Researcher: How can an antibody cover greasy helical side chains while also satisfying the acidic groups beside them? That is the problem at this site on a Curtobacterium citreum protein containing a transcriptional regulator LmrA/YxaF-like C-terminal domain.

The target sequence is MRQYFTDLVEALAGSLRRGGLPAGEAGERAIDAVATIQGALILARAHDDDATLSSILARVERRLLASHR

The starting antibody Fv is VH: QVQLQESGPGLVKPSETLSLTCTVSGGSILGVNYYWGWIRQPPGKGLEWIGSIVLGVRTKYNPSLKSRVTISVDTSKNQFSLKMNSMTAADTAVYYCAREGSSGEVPSDNPSGRALVYWGQGTLVTVSS VL: QSALTQPPSVSGAPGQRVAISCTGSSANVGGGYGVHWYQQLPRTAPKLLIYGNSNRASGVPDRFSGSQSGTSASLVITGLQPEDEADYFCQSFYGSSFILVFGTGTKVTVL

Predicted complex (target, then binder):
Amino acid sequence: MRQYFTDLVEALAGSLRRGGLPAGEAGERAIDAVATIQGALILARAHDDDATLSSILARVERRLLASHR
Amino acid sequence: QVQLQESGPGLVKPSETLSLTCTVSGGSILGVNYYWGWIRQPPGKGLEWIGSIVLGVRTKYNPSLKSRVTISVDTSKNQFSLKMNSMTAADTAVYYCAREGSSGEVPSDNPSGRALVYWGQGTLVTVSS
Amino acid sequence: QSALTQPPSVSGAPGQRVAISCTGSSANVGGGYGVHWYQQLPRTAPKLLIYGNSNRASGVPDRFSGSQSGTSASLVITGLQPEDEADYFCQSFYGSSFILVFGTGTKVTVL
């Protein structure tokens, strides 16, 4: 469990750094995104709702791709 | 570039459990909007989706197979795996792993997602006594 | 879950036009989720050809086009070439249950 969250934060932070964000900001935004993702996973499990999960994940990814500028 | 490669035994005895692993390189299996799927194809026949996993924790399975299928992730090895119990001759097939689409790989102007953009080479699994 | 229906085979001479239908239901092909198409050359893995009904994947020639209307989708190959001889599969999913479904497959033969 601890390694899973470490890996997830690094996957997102790494993507942000490759997009040009400074390491500190990339880390902070990655943690915020992970919090959003965990909320989406909780809702998907509670309601068996993969459409909402997919929508939230697409918005998270779009935000990550758009914020390099 | 993302690459996928299946590994596991090519021969399984009837009633035993198939265990396959897909090794992913060039990208993280924890990517936000990517599903990681298993698909099979009996020789000379069509494609059948087995199941998919997202974020290493959320799975969906083909209802016809779900009672005997488990998909899981090993984040430290960047791998995802298929276990299928109670194998029979009808399960003989080429097994593929694949990455299902993301918003970055599918245009934003049409409904998108779940297109199978990257495929492994496939591995033949024969169920024989 | 039933496969999407495709003709088993179609054929054409080089330079001709062939079309492949993919018929599902309002719960999948007609659900607004996009239909994808794959080309499978002999003894190889499938390759994404068309996604989201009508968008060509990277490197796919202009002679491939796709469309969707109602509960059916279509892949059209114009200017048929010998290298187009392959199996073609459509794919959709059920939005409510999040289940993927493939078409039955169509063999294209170049005469």

Modeller: All structures and effects here come from computational assessment of the interface, not from experiment. Numbering is sequential along each chain, and each round changes the template, the best design so far.

Researcher: What happens with light-chain Asn28 to Lys? This CDR-L1 residue has no stable contact with the target.

Modeller: It underperforms in silico. No reliable binding arrangement emerges, and the contacts offer no explanation.

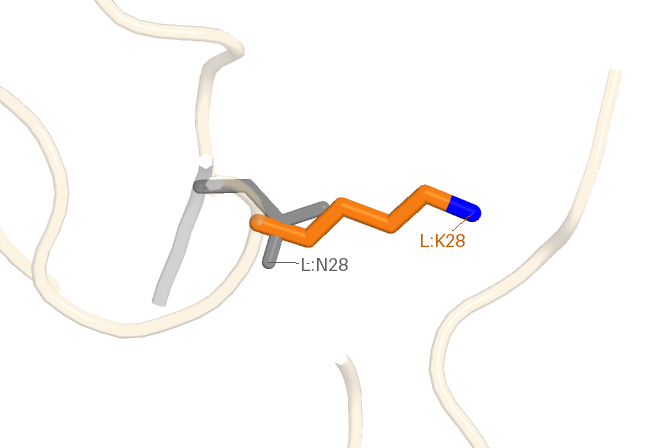
Light-chain Asn28 to Lys is overlaid on the template pose, old side chain gray and new orange, with no target residue (otherwise blue) close enough to draw. Each close-up shows one of several predicted models, with close polar atoms joined by dashes; the description keeps to bonds found in a majority of the models.

Researcher: Heavy-chain Arg58, in CDR-H2, rests against target Ala44 and forms salt bridges with Asp48 and Asp50. What about Arg58 to Phe?

Modeller: That comes out far behind in the prediction, with no trustworthy placement on the target. A neutral ring cannot replace those salt bridges, which probably explains the loss.

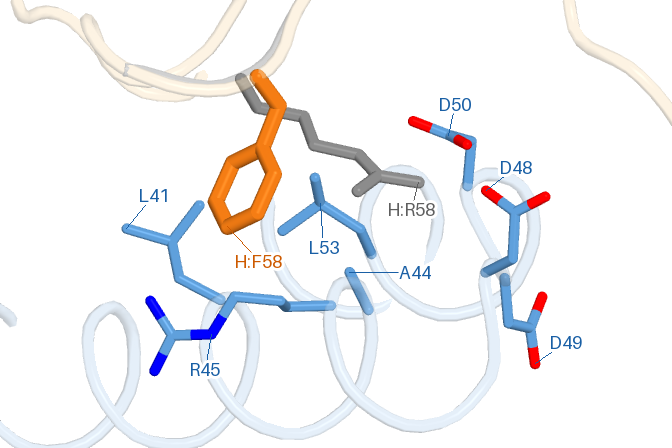
Heavy-chain Arg58 to Phe is overlaid on the template pose near target Ala44, Asp48 and Asp50.

Researcher: Heavy-chain Lys60 pairs with the same target aspartates and lies against Asp50. How does Lys60 to Arg fare?

Modeller: It is far inferior by the score, and the complex is uncertain. Since the charge is preserved, the larger, flat guanidinium group may not fit where the amine does.

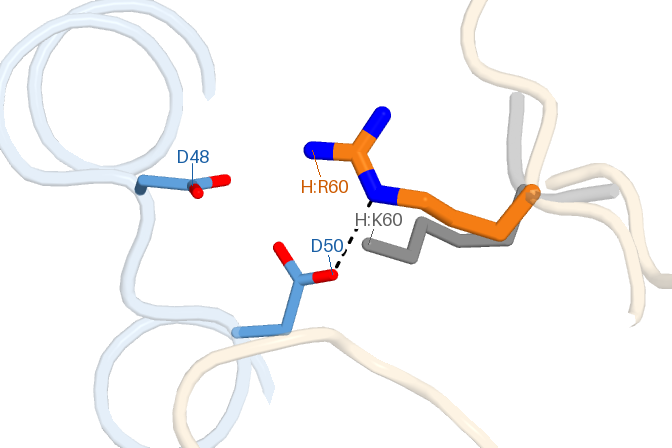
Heavy-chain Lys60 to Arg appears beside target Asp48 and Asp50.

Researcher: In CDR-H1, heavy-chain Val32 touches target Leu12, Ile37, Leu57 and Val60. What does Val32 to Ile do?

Modeller: It outperforms the template in silico and is kept. Isoleucine retains target Leu12, Ile37 and Val60 and trades Leu57 for Glu61. Its extra carbon may fill this hydrophobic patch better, although heavy-chain Leu30 loses target Tyr4 and heavy-chain Asn33 loses target Ala58.

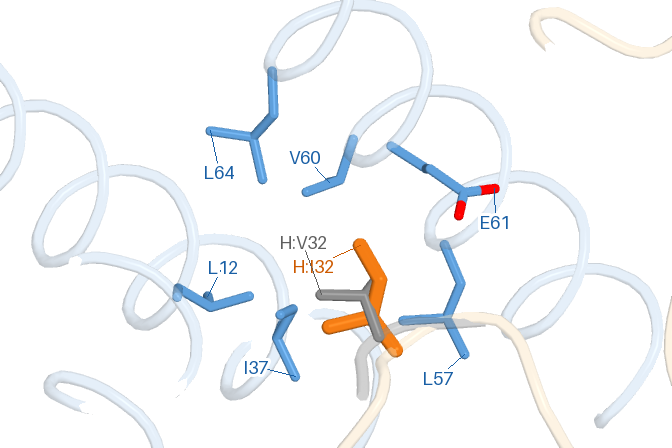
Heavy-chain Val32 to Ile sits among target Leu12, Ile37, Leu57, Val60 and Glu61.

Researcher: And heavy-chain Val54 to Ile, in CDR-H2, where valine only grazes target Leu53 and Leu57?

Modeller: This comes out ahead in the prediction and becomes the template. Isoleucine brushes the same leucines just as lightly, so the contacts leave the gain unexplained.

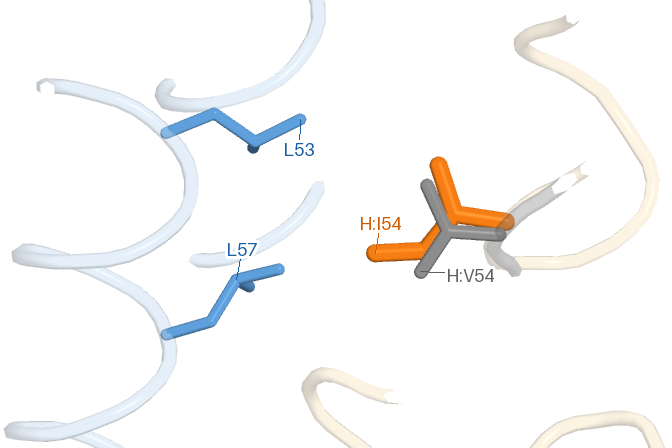
Heavy-chain Val54 to Ile is shown with target Leu53 and Leu57.

Researcher: Heavy-chain Pro111, in CDR-H3, makes no consistent target contact. What follows from Pro111 to Glu?

Modeller: The variant underperforms badly in silico. Glutamate finds no lasting partner either, and the antibody shifts on the target. Replacing a rigid proline may alter the loop in this template.

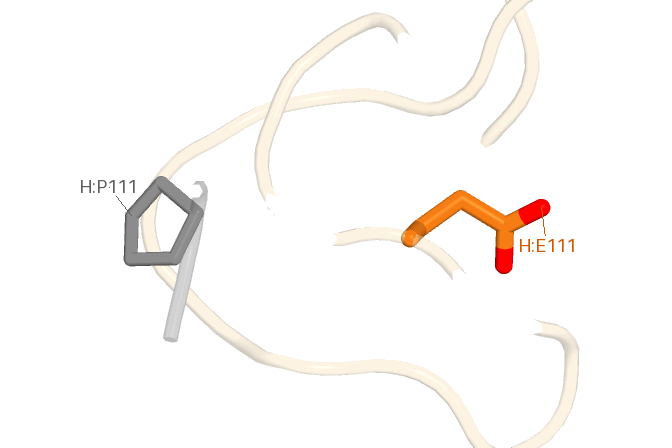
Heavy-chain Pro111 to Glu is shown with the template overlaid on the new pose and no target residue within drawing range.

Researcher: In the same loop, heavy-chain Arg114 also lacks a steady partner. What about Arg114 to Gln?

Modeller: By the score it is far inferior, and no dependable pose appears. Positive charge may help near this acidic surface, but the template's contacts do not establish that.

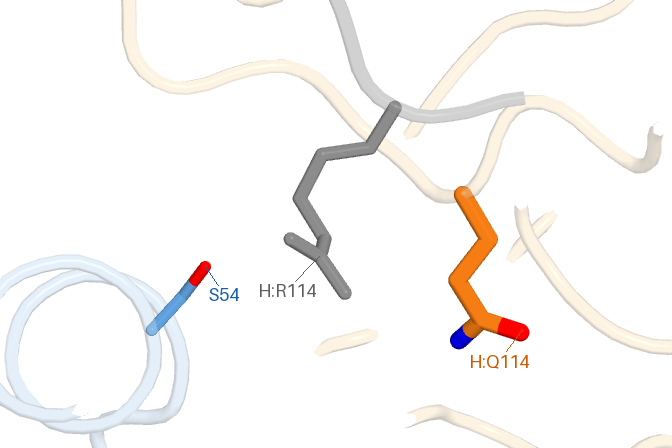
Heavy-chain Arg114 to Gln is overlaid on the template pose near target Ser54.

Researcher: Light-chain Ser96, in CDR-L3, has no persistent contact with the target. How does Ser96 to Lys compare?

Modeller: It is superior by the score and carries forward. Lysine lies against target Asp49, while its backbone hydrogen-bonds to the backbones of Asp50 and Ala51. Heavy-chain Thr75 also gains packing against target Asp7. A long, positive side chain plausibly helps seat CDR-L3 against the acidic target loop, though no salt bridge appears.

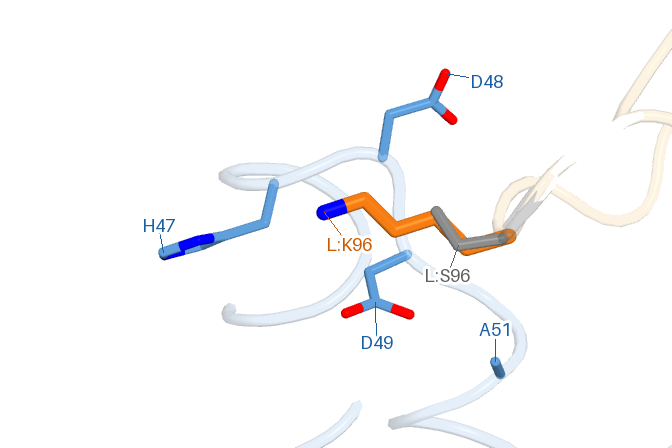
Light-chain Ser96 to Lys appears with target His47, Asp48, Asp49 and Ala51.

Researcher: Heavy-chain Tyr35, in CDR-H1, touches and hydrogen-bonds to target Asp50. What happens with Tyr35 to Ala?

Modeller: The prediction is about level, so the template keeps tyrosine. Alanine loses those contacts, but heavy-chain Leu55 gains target Phe5 and light-chain Tyr33 gains target Ala51, perhaps compensating.

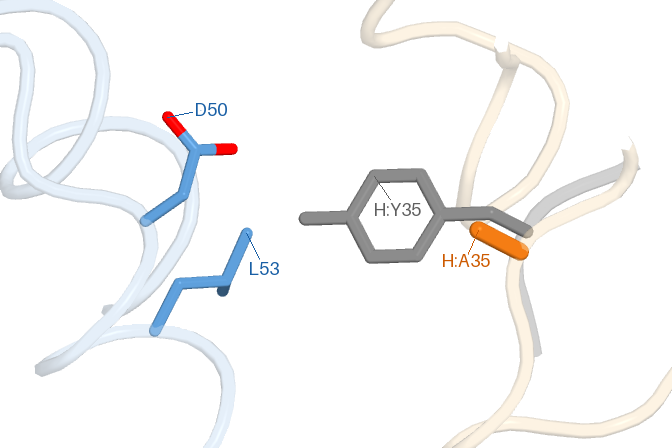
Heavy-chain Tyr35 to Ala is shown beside target Asp50 and Leu53.

Researcher: In this template, heavy-chain Asn33 of CDR-H1 hydrogen-bonds to the side chain and backbone of target Ser54 and touches Leu57. What about Asn33 to Ile?

Modeller: It falls far behind in the prediction. Isoleucine rests against target Glu61 instead. Losing the small polar residue's fit beside Ser54 and Leu57 is the likely cost.

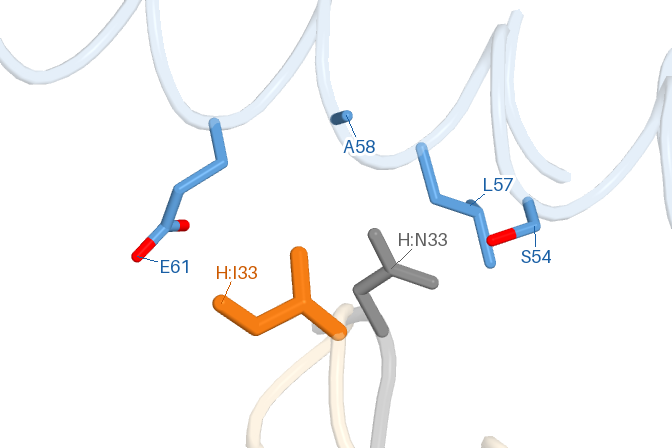
Heavy-chain Asn33 to Ile faces target Ser54, Leu57, Ala58 and Glu61.

Researcher: Heavy-chain Arg58 now touches target Leu41 as well as Ala44, still bridging to Asp48 and Asp50. How does Arg58 to Pro do?

Modeller: In silico it underperforms severely, yielding no credible pose. Proline may distort the backbone, but the loss it shares with phenylalanine points to the missing salt bridges.

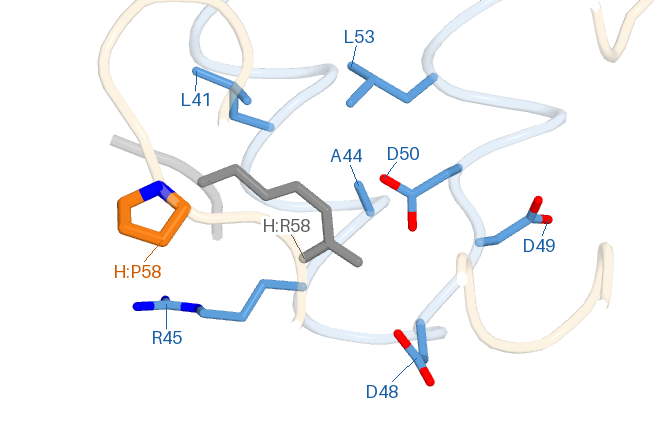
Heavy-chain Arg58 to Pro is overlaid on the template pose near target Leu41, Ala44, Asp48 and Asp50.

Researcher: Heavy-chain Pro107, in CDR-H3, leans on target Glu61. What does Pro107 to Tyr bring?

Modeller: A design far inferior by the score. Tyrosine keeps that contact, hydrogen-bonds to Glu61 and reaches target Leu65, so the contacts do not explain the drop. Proline's constraint on the loop may matter more.

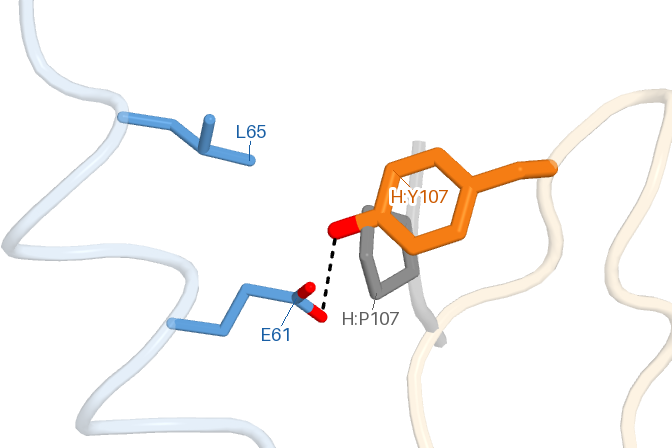
Heavy-chain Pro107 to Tyr appears near target Glu61 and Leu65, with the template overlaid on the new pose.

Researcher: Heavy-chain Leu55, in CDR-H2, nestles against target Ile37, Leu41 and Leu57, and its backbone hydrogen-bonds to Tyr4. And Leu55 to Ala?

Modeller: The prediction puts it far behind. Alanine retains only target Leu41, and heavy-chain Ile32 loses target Glu61. A methyl group is probably too small to cover this hydrophobic surface.

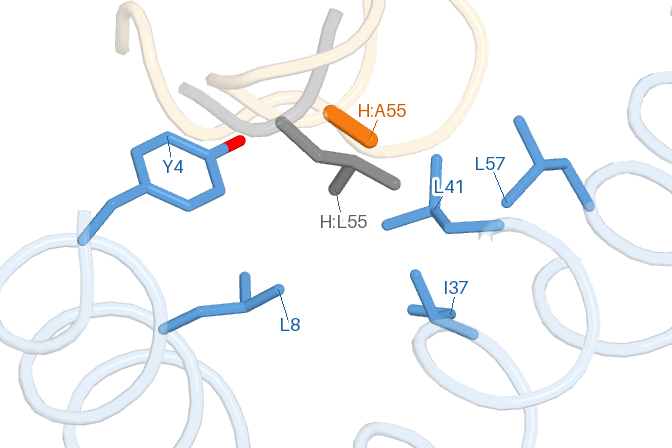
Heavy-chain Leu55 to Ala sits among target Tyr4, Leu8, Ile37, Leu41 and Leu57.

Researcher: What about heavy-chain Asn33 to Tyr, again replacing the residue that meets target Ser54 and Leu57?

Modeller: It underperforms by a wide margin in silico. Like isoleucine, tyrosine contacts only target Glu61, suggesting that the ring cannot reproduce asparagine's close fit.

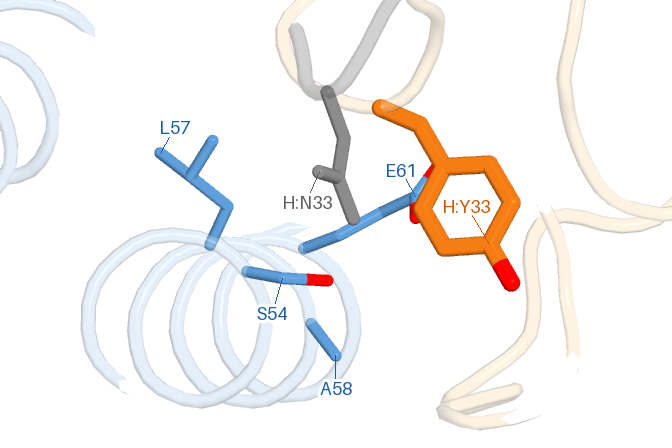
Heavy-chain Asn33 to Tyr is shown with target Ser54, Leu57, Ala58 and Glu61.

Researcher: Light-chain Leu100, in CDR-L3, does not regularly touch the target. How does Leu100 to Ala fare?

Modeller: It comes out ahead in the prediction and joins the template. Alanine makes no stable contact either, but light-chain Tyr33 now meets target Ala51. Removing bulk may let the neighbouring loops settle differently.

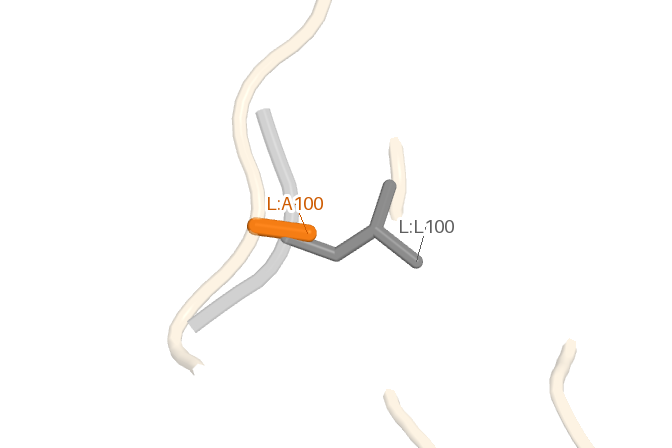
Light-chain Leu100 to Ala is shown with no target residue near enough to draw.

Researcher: Heavy-chain Asn33 now touches only target Leu57. What happens with Asn33 to Lys?

Modeller: It is inferior by the score, despite lying against target Glu61 and forming a salt bridge with it. Target Tyr4 gains a backbone hydrogen bond from heavy-chain Leu55 and trades heavy-chain Val73 for Val57. Meanwhile, heavy-chain Ile32 loses target Leu8, and heavy-chain Val57 loses target Phe5. Every replacement tried here gives up target Leu57 for Glu61, which may be their common weakness.

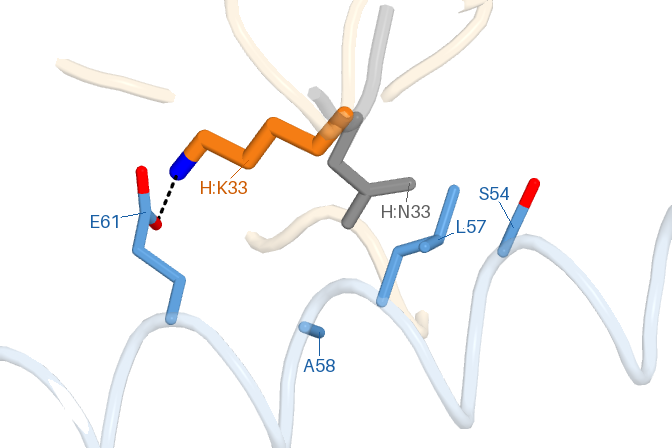
Heavy-chain Asn33 to Lys appears beside target Ser54, Leu57, Ala58 and Glu61.

Researcher: How does heavy-chain Pro111 to Glu behave on the current template, where proline still has no consistent target contact?

Modeller: This round is roughly even in silico, and proline stays. Glutamate again finds no steady partner. Its earlier penalty apparently depends on the surrounding design.

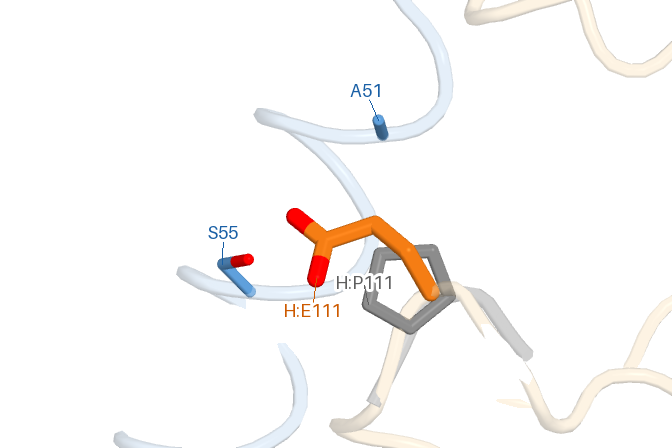
Heavy-chain Pro111 to Glu is shown near target Ala51 and Ser55.

Researcher: Which design is best overall?

Modeller: The one combining heavy-chain Val32 to Ile and Val54 to Ile with light-chain Ser96 to Lys and Leu100 to Ala. It far outperforms the starting design in silico, and its interface is predicted with confidence.

Its sequence is VH: QVQLQESGPGLVKPSETLSLTCTVSGGSILGINYYWGWIRQPPGKGLEWIGSIILGVRTKYNPSLKSRVTISVDTSKNQFSLKMNSMTAADTAVYYCAREGSSGEVPSDNPSGRALVYWGQGTLVTVSS VL: QSALTQPPSVSGAPGQRVAISCTGSSANVGGGYGVHWYQQLPRTAPKLLIYGNSNRASGVPDRFSGSQSGTSASLVITGLQPEDEADYFCQSFYGKSFIAVFGTGTKVTVL

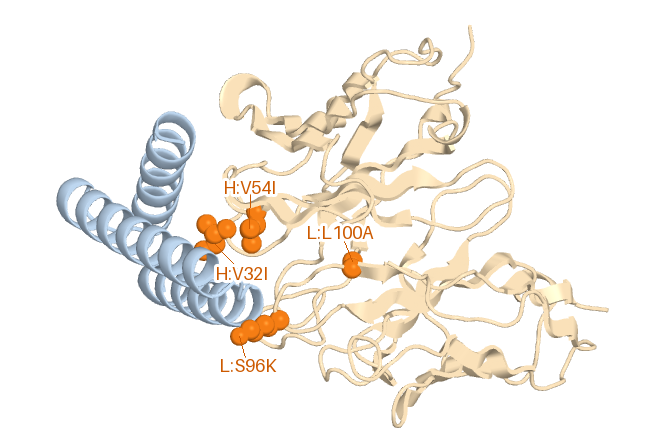
The final complex shows the target in pale blue, the binder in pale orange and the changed side chains as orange spheres.

Researcher: What does this target want from a binder?

Modeller: The predictions favor substantial aliphatic side chains over the helices: heavy-chain Ile32 against target Leu8, Ile37 and Val60, and heavy-chain Leu55 against target Ile37, Leu41 and Leu57. At the acidic stretch, they favor heavy-chain Arg58 and Lys60 pairing with target Asp48 and Asp50, and light-chain Lys96 lying along target Asp49 to Ala51. Heavy-chain Ile54 and light-chain Ala100 help with little or no direct contact.

They also favor keeping compact heavy-chain Asn33 beside target Leu57, heavy-chain Pro107, and heavy-chain Arg114, which hydrogen-bonds to target Ser54 in the final model. On the heavy chain, they argue against neutralizing Arg58, exchanging Lys60 even for arginine, shrinking Leu55 or enlarging Asn33. An added hydrogen bond or salt bridge does not by itself ensure better predicted binding.